Nanobody design against a Phaseoleae AB hydrolase-1 domain-containing protein

The nanobody covers a largely hydrophobic helix face, a neighbouring strand and nearby residues on its target, an AB hydrolase-1 domain-containing protein from Phaseoleae. All structures here are models, and effects on binding are predicted from them rather than measured.

Target sequence, possibly a single domain: MATTKKCLSEALNARSEGSGAETVVLAHGYGMDQSIWDKVVPLLVENYRVVRFDWACAGTVKNQGLYHPVKYSSYEAFADDLITLLHEMNLKAVTFVGNSMSGIIGCIASVKSPQLFNTLVLVGSSPRFLNSDDYEGGFHR

Starting nanobody: EVQLVESGGGLVQAGESLRLSCAASGSISSYILVGWYRQPPGKQREGVAAIILGPVIWYAESVKGRFAISKANAKNTVYLQMNSLRPEDTAVYYCKVMRVSRQYWGQGTQVTVSS

Backbone model:
């Protein structure tokens, strides 16, 4: 198991910068990588530990075999990766910042493992998610 | 500020059903997450079911096919229909709603399932 692969945090290019009692985890959106946070990280590291990473589907992940399309056919598989990543890095009660579809993934992860997450911040979420006035298990406009 | 009040808990026999309700003091249509959590005796709180960003519904593996989450925005109420209850479903059940940076919990309702 461990000898045949790198730990998930290393495989997903996880980076920890700054220090502080509270940790902010930054997750990029669809078709992107952690570089979208380049201008945000300097604003946060003075007061927080800042963690960012690339999802398994990102082009910056060197082991392209890590992304298995059948496994990642749902948001839950990405949420499981996030949970594993946080455990590997010994993180708890984090502030998770998710861009685009990463907001859904973060919400799933926070329900699955509530103790890992203190706060969720969603950035650039789809308008479809914001306009569910009368939700009964689907999209309605 | 939103206040949440859970109801519908109680003592039941294994195999029976309960329906939990969570009444919110304000509109729930704008929340990014509405969900049910539970804390079994001597264990940490765990997620049970959630409606996320309007369209996404998530269930814990242990309850899939037995529990159903729903909400009625007009009544500002979230529901959890719990069927085929098992002793391991015994817990205090909590309702939660979340906005961008704020979360709100109910005080909890006890569900006890005897064998």
């Amino acid at each position: 198991m461990a000898t045949t692969k790198k730990c998930l945090s290393e495989a997903l290019n996880a980076r920890s910068e700054g220090s502080g009692a509270e940790t902010v985890v930054l997750a990029h959106g669809y078709g992107m990588d952690q570089s979208i946070w380049d201008k945000v990280v300097p604003l946060l590291v003075e007061n927080y530990r800042v963690v960012r990473f690339d999802w398994a589907c990102a082009g910056t992940v060197k082991n392209q075999g890590l992304y298995h399309p059948v496994k990642y056919s749902s948001y839950e598989a990405f949420a499981d990766d996030l949970i594993t990543l946080l455990h590997e890095m010994n993180l708890k009660a984090v502030t998770f910042v998710g861009n685009s579809m990463s907001g859904i993934i973060g919400c799933i992860a926070s329900v699955k493992s509530p103790q890992l997450f203190n706060t969720l911040v969603l950035v650039g979420s789809s308008p479809r998610f914001l306009n569910s006035d009368d939700y009964e298990g689907g999209f309605h406009r | 500020e939103v206040q949440l009040v859970e109801s519908g808990g109680g003592l039941v026999q294994a195999g029976e059903s309960l329906r939990l309700s969570c009444a919110a003091s304000g509109s729930i249509s704008s929340y990014i997450l509405v969900g049910w959590y539970r804390q079994p005796p001597g264990k940490q709180r765990e997620g049970v079911a959630a409606i996320i960003l309007g369209p996404v519904i998530w269930y814990a593996e242990s309850v899939k096919g037995r529990f159903a989450i729903s909400k009625a925005n007009a009544k500002n109420t979230v529901y959890l229909q719990m069927n085929s209850l098992r002793p391991e479903d015994t817990a205090v059940y909590y309702c939660k709603v979340m906005r961008v940076s704020r979360q709100y919990w109910g005080q909890g309702t006890q569900v006890t399932v005897s064998s």

Numbering runs sequentially along each chain, without an antibody scheme. At the start, the binder's Leu33, Tyr37, Ala50 and Trp58 surround target Val111 on the helix, while its Ile32, Met98 and Val100 reach the strand. Each variant makes one substitution in the incumbent, the best design so far, and is compared with it.

In p.Pro55Ser, serine replaces a CDR2 proline that rests against target Phe139. The variant ranks lower. It cannot be placed reliably on the target, so no contacts explain the result.

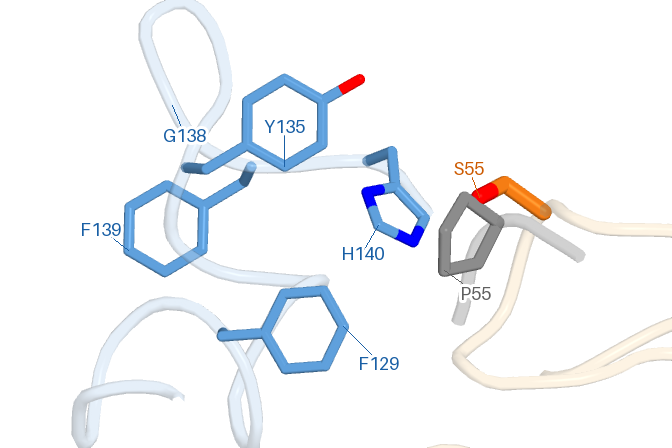
The p.Pro55Ser site near target Phe129, Tyr135 and Phe139, with the old side chain gray, the new one orange and target residues blue. Here and below, any dashes link polar atoms that lie close in one sampled model; a bond that most other predictions lack is treated as absent in the text.

The substitution p.Pro55Val puts a branched hydrophobic side chain in place of the same proline beside target Phe139. It too ranks below the incumbent. Its binding mode is uncertain, but hydrophobic character alone seems not to be what this position needs.

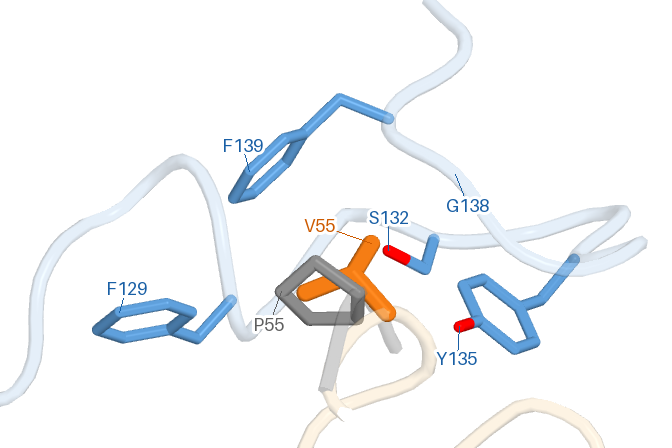
The p.Pro55Val variant laid onto the earlier pose, near target Phe129, Tyr135 and Phe139.

Binder Trp58, also in CDR2, hydrogen-bonds to target Glu76 and lies against Ile108, Val111 and Lys112. With p.Trp58His, the design ranks lower. No dependable pose emerges; the smaller, more polar ring may cover the helix face poorly.

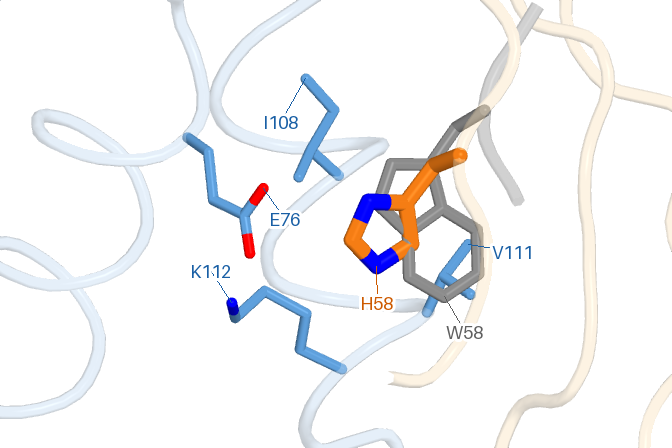
The p.Trp58His site with target Glu76, Ile108, Val111 and Lys112.

The variant p.Trp58Glu trades that same helix-covering ring for an acidic side chain, and ranks lower. Its placement is unresolved. A carboxylate plausibly suits neither the hydrophobic helix nor the like charge of target Glu76.

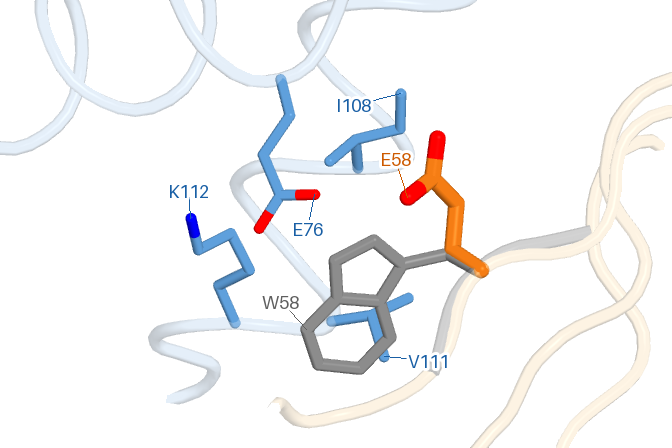
The p.Trp58Glu variant laid onto the earlier pose, beside target Glu76, Ile108, Val111 and Lys112.

With p.Pro55Glu, an acidic residue replaces the proline that touches target Phe139. This variant ranks higher and becomes the incumbent. The pose shifts, Glu55 has no lasting target contact, and binder Asn73 loses its contact with target Asp133. The contacts do not explain the gain, though proline's packing against Phe139 is evidently dispensable.

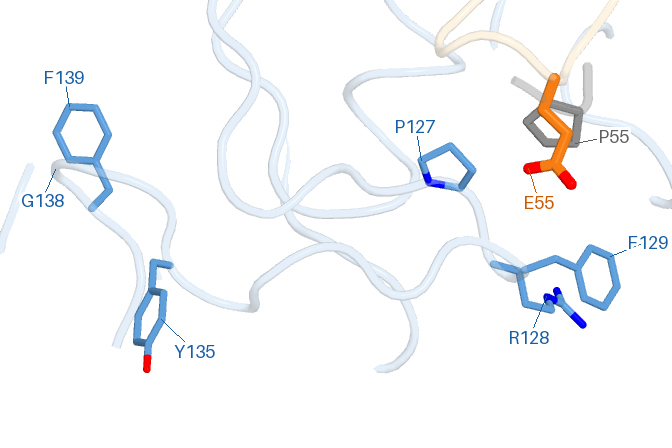
The p.Pro55Glu site near target Arg128, Phe129, Tyr135 and Phe139.

In p.Trp58Leu, an aliphatic side chain replaces the tryptophan spanning target Glu76 and the helix face. The design ranks far lower and has no trustworthy pose. Leucine is hydrophobic, so the missing feature is probably a broad, flat ring, perhaps with a polar edge.

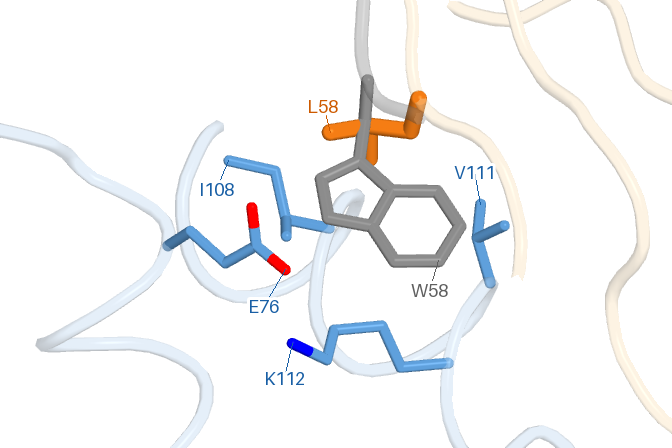
The p.Trp58Leu site beside target Glu76, Ile108, Val111 and Lys112.

In the incumbent, CDR2 residue Ile52 nestles against target Ile104, Cys107 and Ile108. The substitution p.Ile52Arg ranks far lower. The complex is not modelled with confidence, but a long, charged side chain is likely costly to bury in this nonpolar patch.

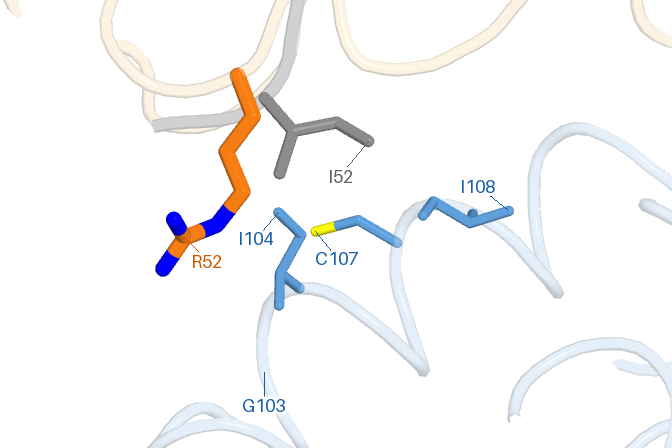
The p.Ile52Arg site with target Ile104, Cys107 and Ile108.

In CDR3, p.Val100Gly removes a side chain that only grazes target Thr119, Leu120 and Val121. The result ranks higher and is carried forward. Gly100 brushes target Leu120, the binder shifts, and its Gln103 gains a hydrogen bond to the backbone of target Asn118. Glycine's flexibility may let the loop settle better along the strand.

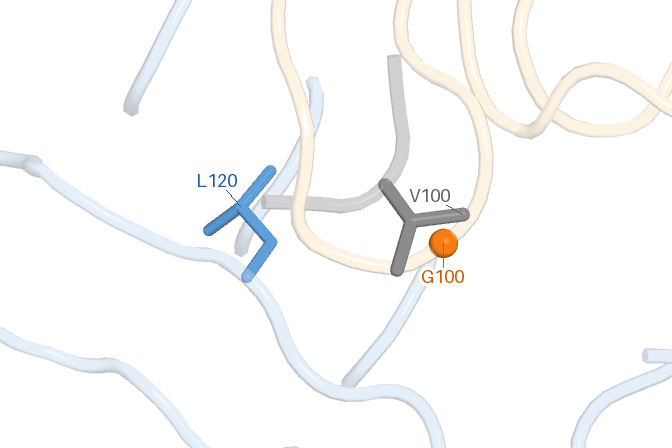
The p.Val100Gly site next to target Leu120.

The substitution p.Ser29Asn alters a CDR1 serine with no persistent target contact. The ranking is about the same, and the incumbent stays. Asn29 also finds no steady partner, although the pose moves and binder Leu53 loses touch with target Leu122. A polar exchange outside the interface probably matters little.

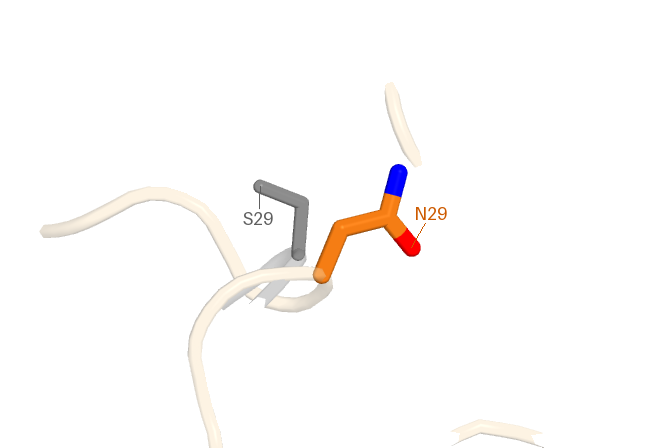
The p.Ser29Asn site, with the old binder laid onto the new pose and no target residue close enough to draw.

Binder Leu53 in CDR2 contacts target Ile104 and Leu122. Enlarging it through p.Leu53Trp leaves the design roughly level with the incumbent, which is retained. In a shifted pose, Trp53 keeps only Ile104, binder Met98 picks up target Leu122, and binder Gln44 and Arg45 reach target Gln115. These gains and losses may cancel.

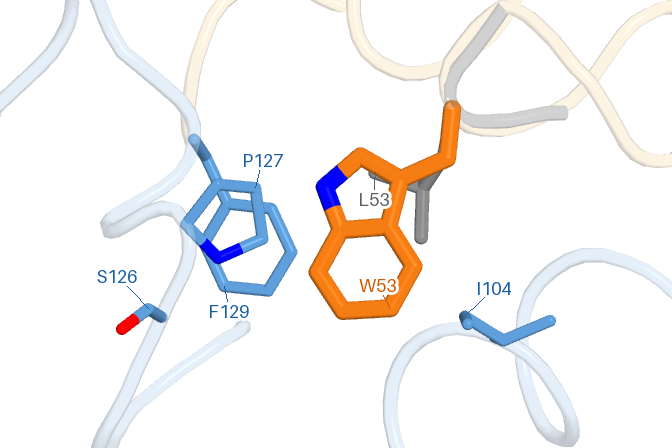
The p.Leu53Trp site near target Ile104, Pro127 and Phe129, with the old binder laid onto the new pose.

The variant p.Trp58Tyr puts a phenol ring where tryptophan bonds to target Glu76 and covers Ile108, Val111 and Lys112. It ranks higher and takes over as incumbent. The pose adjusts, and Tyr58 lies against the same residues without the hydrogen bond. Given the histidine, glutamate and leucine results, a large aromatic face appears to matter more than that bond, and tyrosine may fit it in more comfortably.

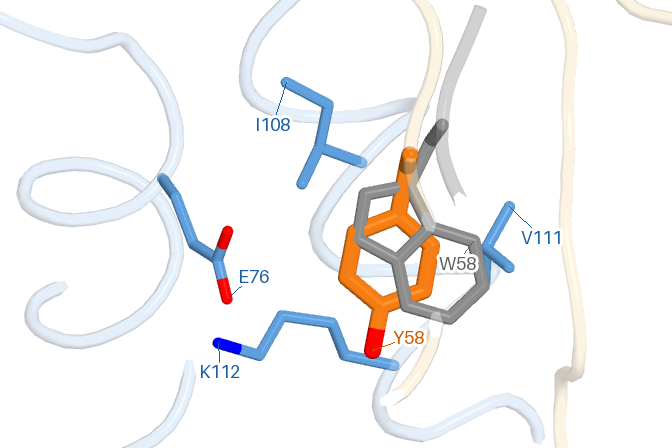
The p.Trp58Tyr site with target Glu76, Ile108, Val111 and Lys112.

With p.Ile52Tyr, the same ring replaces the isoleucine seated on target Ile104, Cys107 and Ile108. This design ranks far below the incumbent. No convincing pose is found, and the likely cause is too much bulk for a snug site.

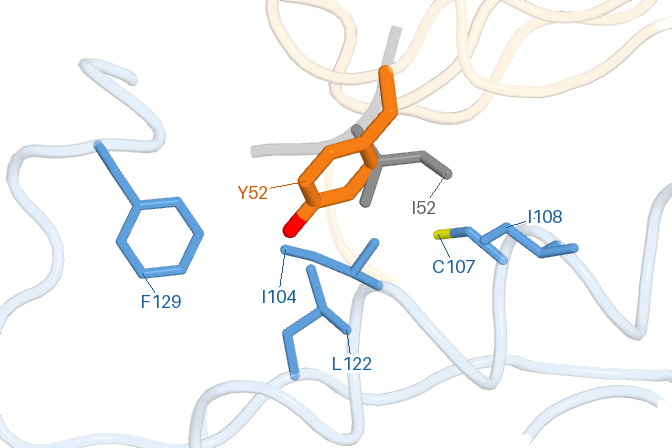
The p.Ile52Tyr site among target Ile104, Cys107, Ile108, Leu122 and Phe129.

The substitution p.Ile52Val shortens that isoleucine by one carbon where it meets target Ile104, Cys107 and Ile108. It ranks lower. Val52 keeps Ile104 and Cys107 but loses Ile108, while a shift brings binder Gln44 and Arg45 to target Gln115. Valine seems to underfill the site.

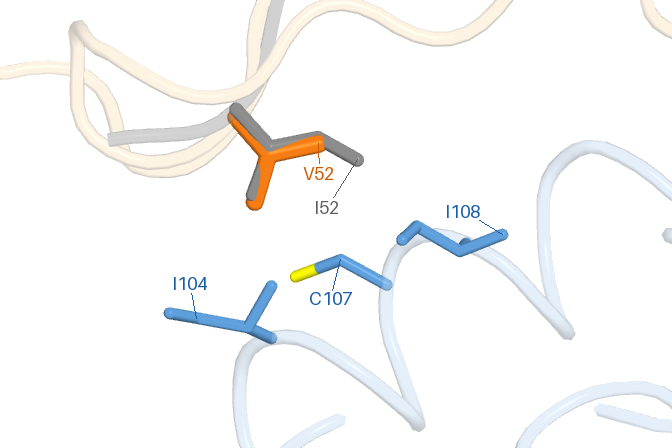
The p.Ile52Val site beside target Ile104, Cys107 and Ile108.

In CDR3, p.Ser101Thr adds a methyl group to a serine that lightly touches target Thr119 and Leu120. The variant ranks higher and is the new incumbent. Thr101 rests against target Val121; in the shifted pose, binder Gln44 contacts target Gln115 and binder Arg45 makes a backbone hydrogen bond to it. The added strand packing is the likelier cause, since the Gln115 contacts also appear in variants that do not improve.

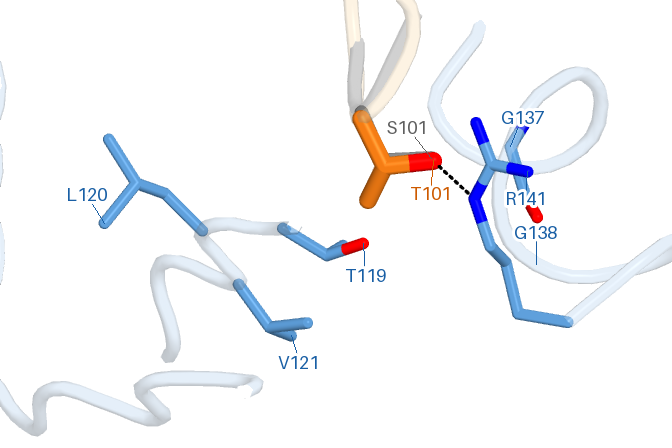
The p.Ser101Thr site near target Thr119, Leu120 and Val121, with the old binder laid onto the new pose.

The substitution p.Tyr31Ile replaces a CDR1 tyrosine that has no stable hold on the target. The ranking is essentially unchanged, so the incumbent stands. Ile31 has no steady contact either, which probably explains the indifference.

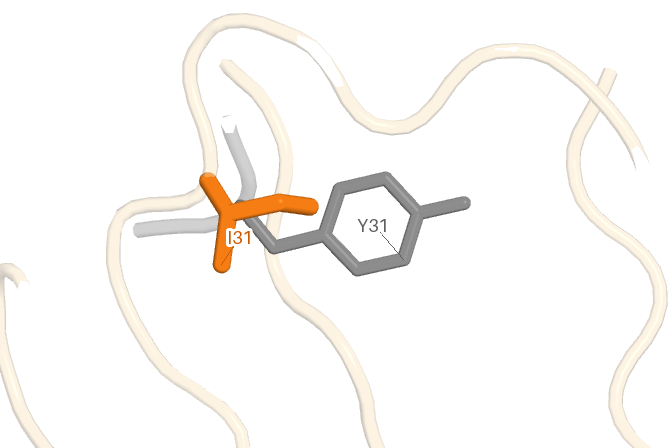
The p.Tyr31Ile site, with no target residue near enough to draw.

The best design carries p.Pro55Glu, p.Trp58Tyr, p.Val100Gly and p.Ser101Thr. It ranks far higher than the start, and its interface is predicted with moderate confidence.

Final nanobody: EVQLVESGGGLVQAGESLRLSCAASGSISSYILVGWYRQPPGKQREGVAAIILGEVIYYAESVKGRFAISKANAKNTVYLQMNSLRPEDTAVYYCKVMRGTRQYWGQGTQVTVSS

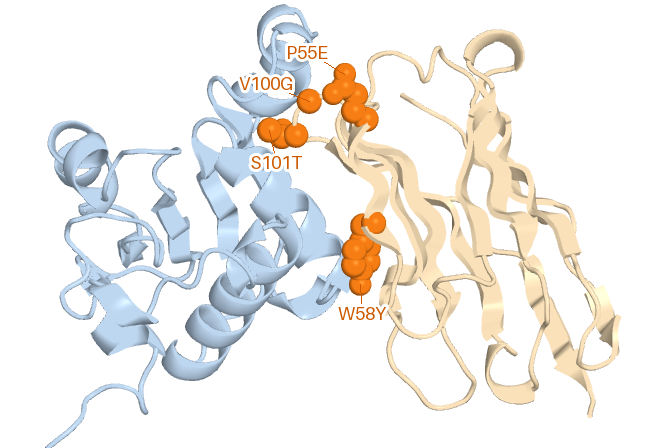
The whole final complex, with the target pale blue, the binder pale orange and side chains that differ from the start as orange spheres.

The predictions favor a binder that fits CDR2 closely to the target's hydrophobic helix. Binder position 52 does best with isoleucine against target Cys107 and Ile108. Position 58 calls for a large aromatic ring, preferably tyrosine, across target Glu76, Ile108, Val111 and Lys112. Position 53 accepts leucine or tryptophan against target Ile104.

Framework contacts, untested by substitution, surround this core in the model. Binder Tyr37 and the Gly47 backbone hold target Val111, binder Gln44 and Arg45 hydrogen-bond to target Gln115, and binder Lys64 forms a salt bridge with target Glu76.

Along the target strand, the predictions favor glycine at binder position 100 and threonine at 101. They also prefer glutamate at 55, for unclear reasons, and are indifferent to the changes tried at 29 and 31. They argue against serine or valine at 55, histidine, glutamate or leucine at 58, and a charged, bulkier or shorter side chain at 52.